Designing a minibinder against a DUF3085 domain-containing protein

The target is a DUF3085 domain-containing protein from Kosakonia.

Target sequence: MFGKKTFTAVCVKRLNEDEVLTLGVGDDAHDPQHFFIIGRFDEDDLAIDECIGFQSDDTAYELAAAIEAVTLSVDTLTIRLNEAAAHQAGYREYCAKISAVQNSGELKTALLELFAGSKVRLQL

Starting binder sequence: GFPKRALKILIAKLKRLLKKQLRRERGGTKDEEELEEIEEEVEAISEEELTRIIERLYREMAAAGSKPLTPRAFAFKLLMQVEDEDN

Structure prediction before any mutation:
Amino acid sequence: MFGKKTFTAVCVKRLNEDEVLTLGVGDDAHDPQHFFIIGRFDEDDLAIDECIGFQSDDTAYELAAAIEAVTLSVDTLTIRLNEAAAHQAGYREYCAKISAVQNSGELKTALLELFAGSKVRLQL
Amino acid sequence: GFPKRALKILIAKLKRLLKKQLRRERGGTKDEEELEEIEEEVEAISEEELTRIIERLYREMAAAGSKPLTPRAFAFKLLMQVEDEDN
Repeated sequence: MFGKKTFTAVCVKRLNEDEVLTLGVGDDAHDPQHFFIIGRFDEDDLAIDECIGFQSDDTAYELAAAIEAVTLSVDTLTIRLNEAAAHQAGYREYCAKISAVQNSGELKTALLELFAGSKVRLQL
Repeated sequence: GFPKRALKILIAKLKRLLKKQLRRERGGTKDEEELEEIEEEVEAISEEELTRIIERLYREMAAAGSKPLTPRAFAFKLLMQVEDEDN
């Protein structure tokens, strides 16, 4: 039984380099305490969801195929992990408050790109 | 060391940071020929060498801090140093 972790995000960074798509969301760029990173790079021999990884301040390393659903509202980005990933991370959901993030309007486009072809439920 | 998938993600971040550093060394150039030279320089660096650079950066950042630096915090800090070219 795992709960949710809520934090105020002040930094969001998107990177598309070397065919690797990355989205990072966190509370401090210099001394991050709470954050998560979602990364995607496609490999021919892997299902799409296996090419999408999640890591946070609570995980030792990236967890593949960890995300069950993503909800984006005007002030919140919520990443819901599947049960196996939640067991490893210690939380079922990561809820980032994004009202202070200057470039939050570009999150919808970034998330659509990250999860293209994925089985992850998107409520954007 | 870093798992293979985590390392690939860090290498992409490092490549972007190296391009930024090389542009800065050339006065923030926007000249197309200089930008192509920078791309070629970064792409010529082997993944093995990029891995060694990442491991050295991690050790240096961990040693410089007043508290332990985890691999995922390192990954986040490295990502935050990348300039946003498309956003």

Every structure and binding effect described here is a computational prediction, not a measurement.

Round 1 makes M80Q in the binder's fourth helix, where Met80 rests against target Cys11, Lys13 and Ala29. Predicted affinity worsens sharply, and the starting design remains the incumbent. No reliable bound structure emerges, but a polar amide probably suits this largely nonpolar contact less well than methionine does.

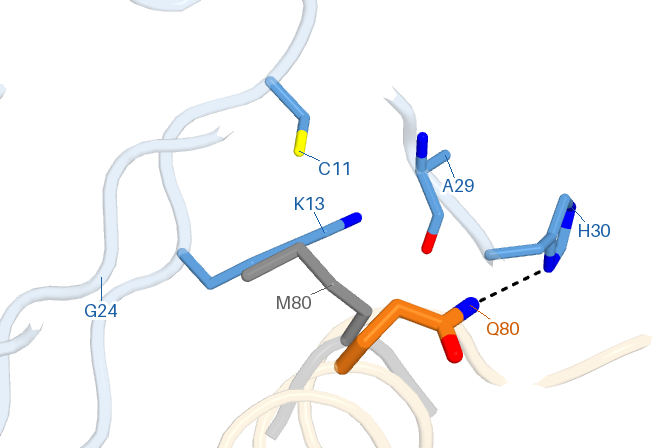
M80Q near target Cys11, Lys13 and Ala29, with the old side chain gray, the new one orange and target residues blue. Here and below, any dashes link polar atoms that lie close in one sampled model; the description keeps to bonds found in a majority of the models.

Round 2 combines P3V/I9V/P71W. Binder Pro3 touches target Tyr61 and Ile9 touches target Phe41, while Pro71 has no steady partner. The variant is expected to fall far short of the incumbent in binding. It cannot be placed confidently on the target, and no single mutation can be blamed.

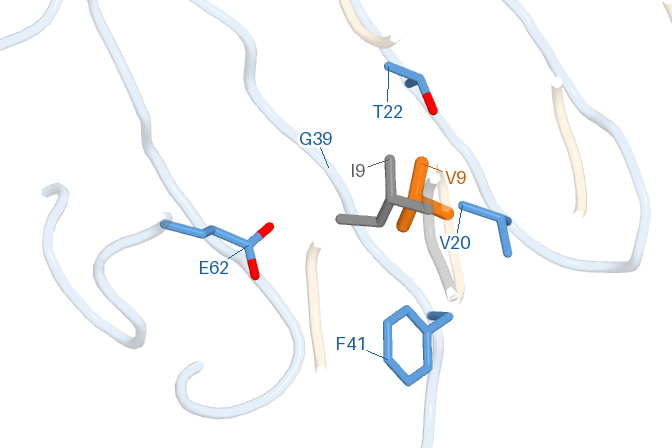
I9V near target Val20 and Phe41, with the variant laid onto the earlier design's pose.

Round 3 tries A12Y in the first helix, where Ala12 lies against target Glu17 and Val20. According to the prediction, the binder becomes worse at holding the target. Its bound position is uncertain; a ring may simply not fit where a methyl group did.

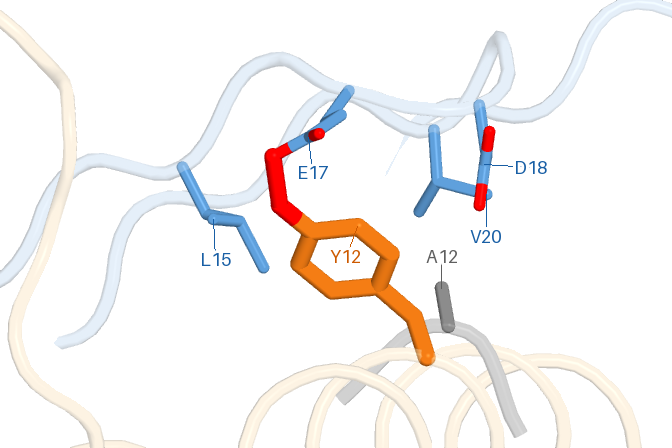
A12Y beside target Glu17 and Val20.

Round 4 makes R72S in the fourth helix. Arg72 lies against target Phe35 and Asp57 and hydrogen-bonds to the backbone of Asp57 and Thr59. In the model, the variant looks like a far better binder, and it becomes the incumbent. Ser72 keeps the Phe35 contact and hydrogen-bonds to target Gln55 and the backbone of Thr59 and Ala60, while its own backbone also bonds to that of Ala60. A short polar side chain probably lets the helix settle closer to this target loop. Elsewhere, binder Arg5 gains a salt bridge to target Glu43.

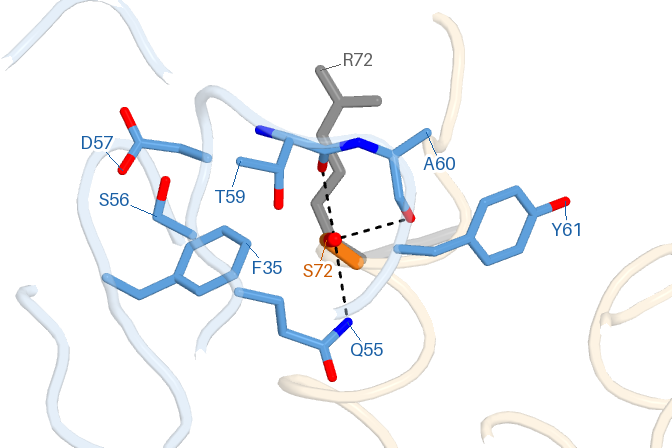
R72S among target Phe35, Gln55, Thr59 and Ala60.

Round 5 tests A12K/S72A/A75M/F76L. Ala12 and Ser72 make the contacts just described, and Ala75 grazes target Ile37 and Gln55. Phe76 covers a broad target patch: Cys11, Gly24, Val25, Gly26, Pro32, Phe35 and Ile37. The computed verdict is a large loss, with no dependable complex. Removing the serine hydroxyl and the aromatic ring are both plausible causes.

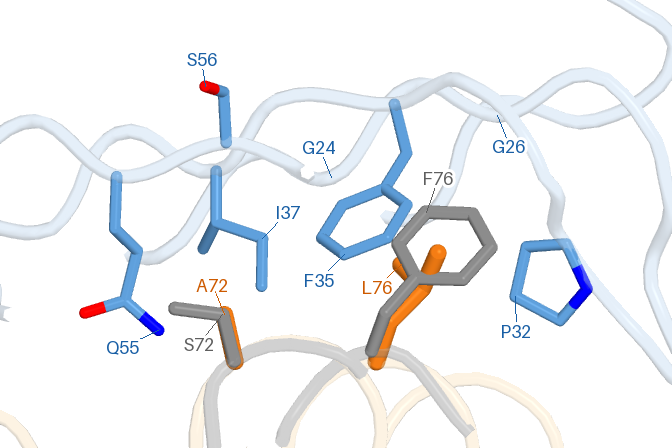
F76L and S72A near target Pro32, Phe35, Ile37 and Gln55.

Round 6 takes A75M alone, lengthening the side chain that only brushes target Ile37 and Gln55. The mutation is predicted to reduce affinity and is set aside. Met75 does pack against Gln55, and binder Lys15 loses contact with target Glu17, but these changes do not clearly explain the result.

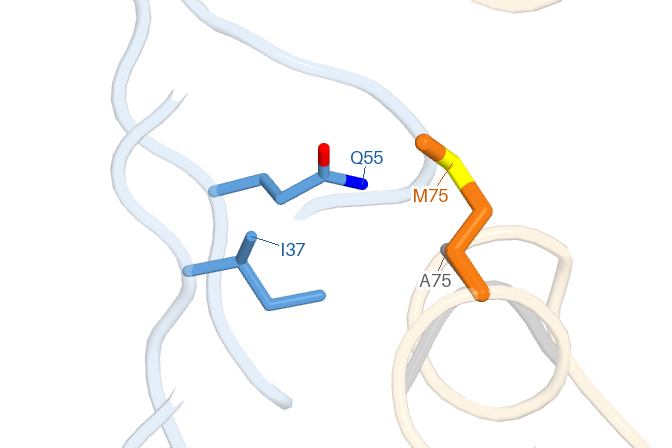
A75M beside target Ile37 and Gln55.

Round 7 applies I9N/E43M/S72Q. In the incumbent, Ile9 touches target Val20, binder Glu43 sits near the like-charged target Asp18, and Ser72 bonds to Gln55 and the adjoining target loop. Predicted affinity improves, and all three mutations are carried forward. Asn9 hydrogen-bonds to target Glu62, and Gln72 spreads along the loop, bonding to the backbone of target Asp57. Met43 has no steady partner, so any benefit there may come from relieving repulsion. The contributions cannot be separated.

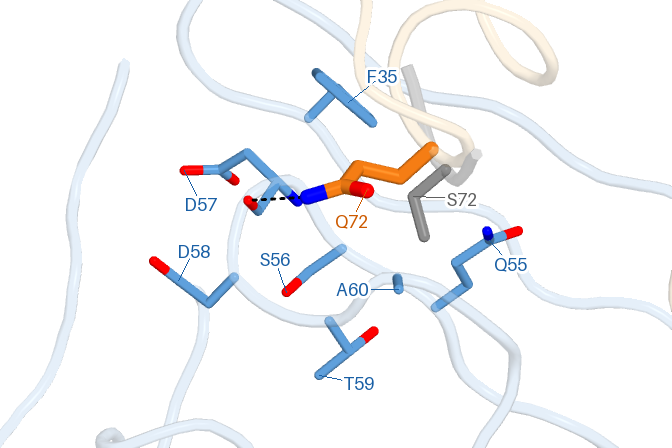
S72Q among target Phe35, Gln55, Asp57 and Thr59.

Round 8 introduces F76V/L79R/E83D. Phe76 occupies its broad patch, Leu79 meets target Lys13, Leu15 and Thr22, and Glu83 scarcely reaches target Lys13. The variant is expected to bind far less well than the incumbent, and its placement is unresolved. Valine probably covers too little of the patch, while arginine would bring a positive charge near the target lysine.

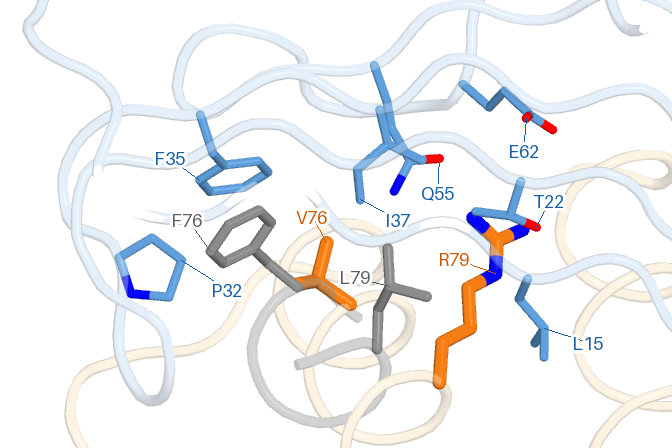
F76V and L79R near target Leu15, Thr22, Phe35 and Ile37.

Round 9 makes P3E/A12E/F76V/E83D, altering the residues that face target Tyr61, Glu17 and Val20, the Phe35 patch, and Lys13. The prediction makes this binder much worse at holding the target and yields no trustworthy structure. The missing ring is again a suspect, and Glu12 may also repel target Glu17.

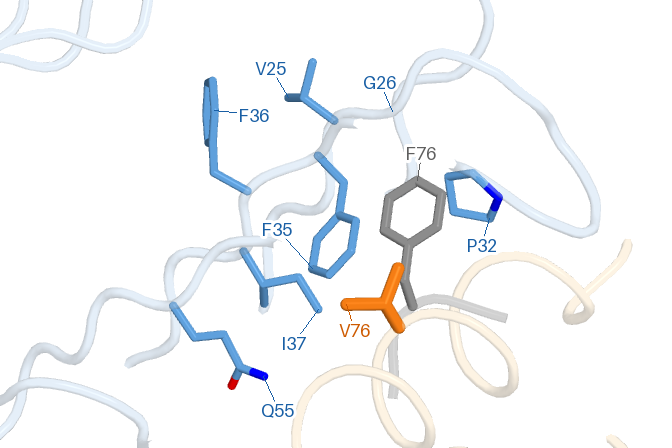
F76V near target Val25, Pro32, Phe35 and Ile37.

Round 10 tries P3L/Q72H/F76I. Pro3 touches target Tyr61, Gln72 lines the target loop, and Phe76 lies over the neighboring strands. The modelled variant looks like a far worse binder, with no well-defined complex. Leucine, valine and isoleucine at position 76 all accompany large losses, which suggests that hydrophobicity alone cannot replace the flat ring, although none is tested by itself.

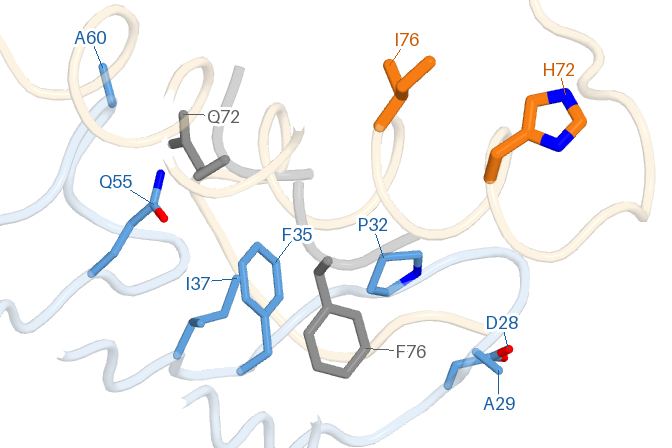
F76I and Q72H near target Pro32, Phe35 and Gln55, with the variant laid onto the earlier design's pose.

Round 11 combines N9I/K13I/Q72S/A75M. Asn9 bonds to target Glu62, binder Lys13 touches target Leu15, Gln72 lines the loop, and Ala75 grazes target Ile37 and Gln55. The computed verdict is a gain, and this variant becomes the incumbent. Ile9 meets target Val20 and Phe41, Ile13 keeps the Leu15 contact, Ser72 recovers its hydrogen bonds, and Met75 reaches both Ile37 and Gln55. Added nonpolar packing may help. Since A75M alone was unfavorable, either its effect depends on the surrounding sequence or the other mutations outweigh it.

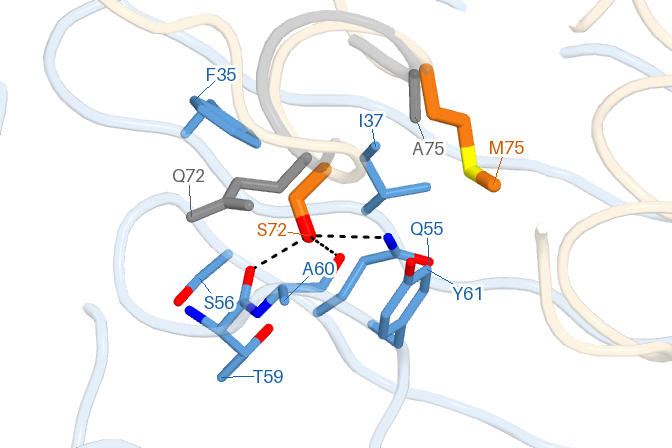
Q72S and A75M among target Phe35, Ile37, Gln55 and Ala60.

Round 12 makes I9T, where Ile9 contacts target Val20 and Phe41. The mutation is predicted to be roughly neutral for affinity, and the incumbent stays. Thr9 retains only Val20, suggesting that the contact with Phe41 is dispensable from this position.

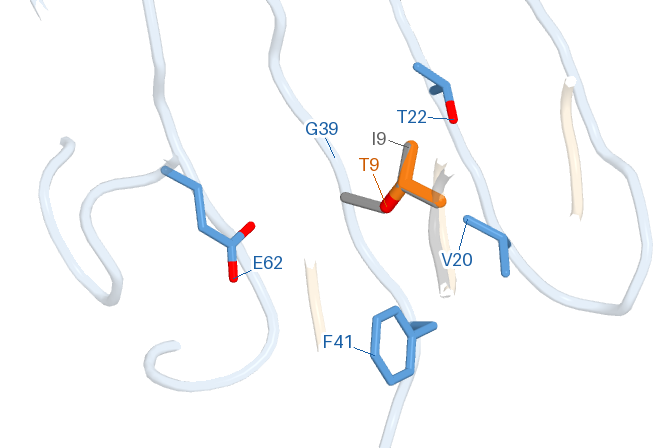
I9T beside target Val20 and Phe41.

Round 13 tests R5L/I9K/K77W. Arg5 forms salt bridges with target Glu43 and Glu62, rests on Phe41 and bonds to the backbone of Cys51. Ile9 touches target Val20 and Phe41, while Lys77 touches target Pro32 and bonds to the backbone of His30. Predicted affinity worsens. Leu5 merely contacts Glu62 and Trp77 lies against His30, though Lys9 gains a salt bridge to Glu62 and a hydrogen bond to target Gln55. These new bonds apparently do not repay those lost.

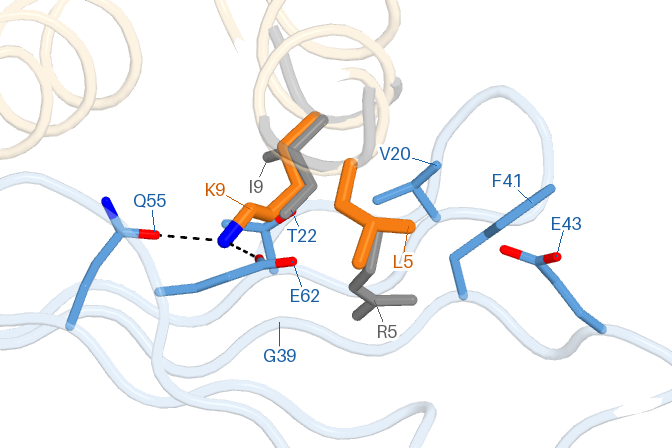
R5L and I9K near target Phe41, Glu43, Gln55 and Glu62.

Round 14 applies R5Q/K8F/M80Y. Arg5 holds its salt bridges, Lys8 lies on target Val20 and Phe41, and Met80 meets target Cys11, Lys13, Gly24 and Ala29. The variant is expected to fall far below the incumbent in binding. Gln5 only skims the target, Phe8 keeps just Phe41, and Tyr80 loses Gly24, while binder Phe76 parts from Cys11. Lost charge pairing and crowding beside Phe76 could both contribute.

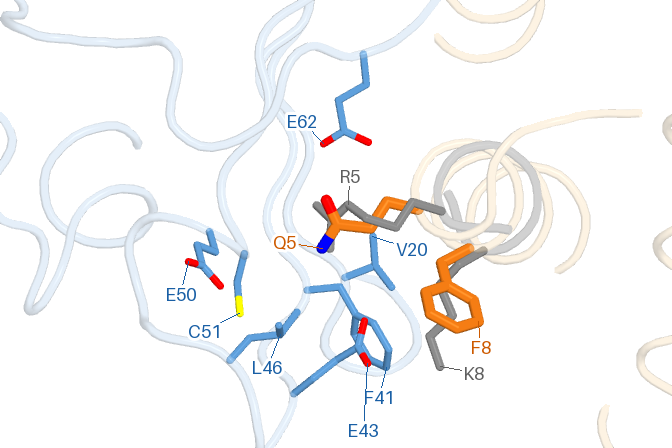
R5Q and K8F near target Val20, Phe41, Glu43 and Glu62.

Round 15 makes V82I in the binder's tail. Val82 touches target Lys13 and Leu15 and hydrogen-bonds to that lysine through its own backbone. According to the prediction, the binder holds the target about as well as before, so valine stays. Ile82 keeps the backbone bond and the Leu15 contact, which may be all this position needs.

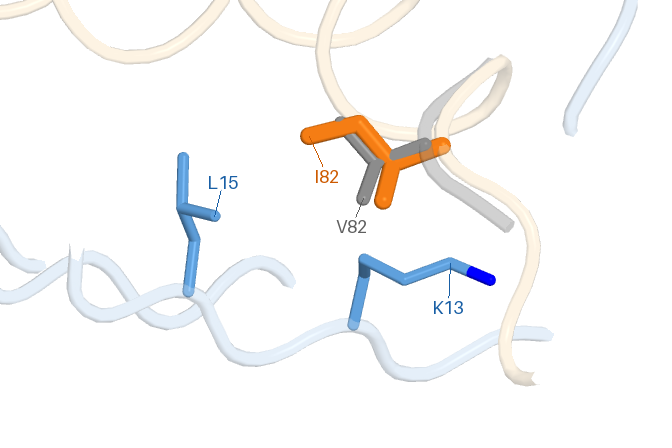
V82I beside target Lys13 and Leu15.

Round 16 introduces K67I/M80W/V82E. Lys67 forms a salt bridge with target Asp31, while Met80 and Val82 both sit against the strand carrying target Lys13. In the model, the variant looks like a worse binder than the incumbent. Trp80 stays on that strand, but Ile67 and Glu82 make no lasting contact. Binder Asp84 also loses its salt bridge to target Lys13, and Phe76 again parts from target Cys11. A loosened tail is one plausible cause.

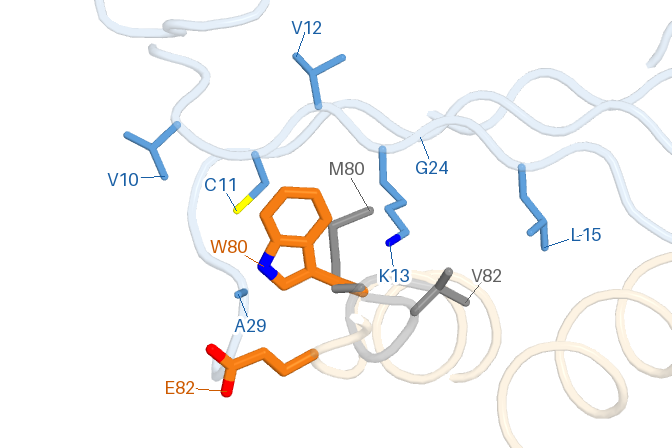
M80W and V82E near target Cys11, Val12, Lys13 and Leu15.

The best design overall is the round 11 variant. It differs from the start by K13I/E43M/R72S/A75M and is predicted to bind far better, with a confidently modelled interface.

Final binder sequence: GFPKRALKILIAILKRLLKKQLRRERGGTKDEEELEEIEEEVMAISEEELTRIIERLYREMAAAGSKPLTPSAFMFKLLMQVEDEDN

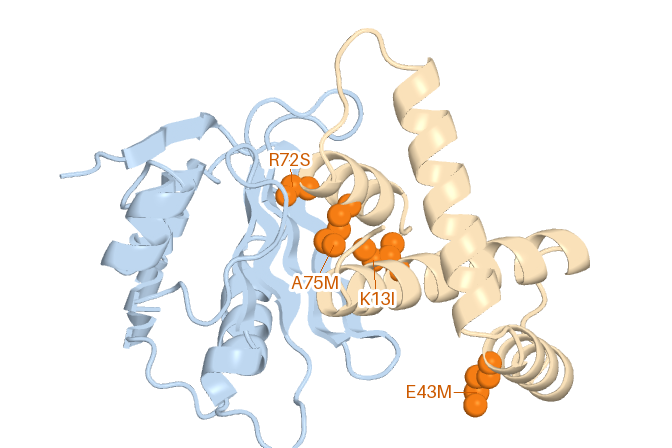
The final complex, with the target pale blue, the binder pale orange and the side chains that differ from the start as orange spheres.

The predictions favor a binder that grips this target with its first and fourth helices. On the fourth, the clearest preference is for serine over arginine at position 72, bonding to target Gln55 and the loop backbone; glutamine also appears acceptable there. The models favor keeping Phe76 over the patch around target Phe35 and Ile37, supported by nonpolar Leu79 and Met80. Met75 fits the best design but has no demonstrated benefit alone.

On the first helix, the predictions favor Arg5 between target Glu43 and Glu62, isoleucine or threonine at position 9 against target Val20, and a small residue at position 12. In the tail, valine or isoleucine at position 82 preserves the backbone bond to target Lys13. Single mutations argue against tyrosine at 12 and glutamine at 80. Combined mutations argue, less firmly, against aliphatic residues at 76, bulky rings at 80, loss of the positive charge at 5, and acidic side chains near target Glu17 and Asp18.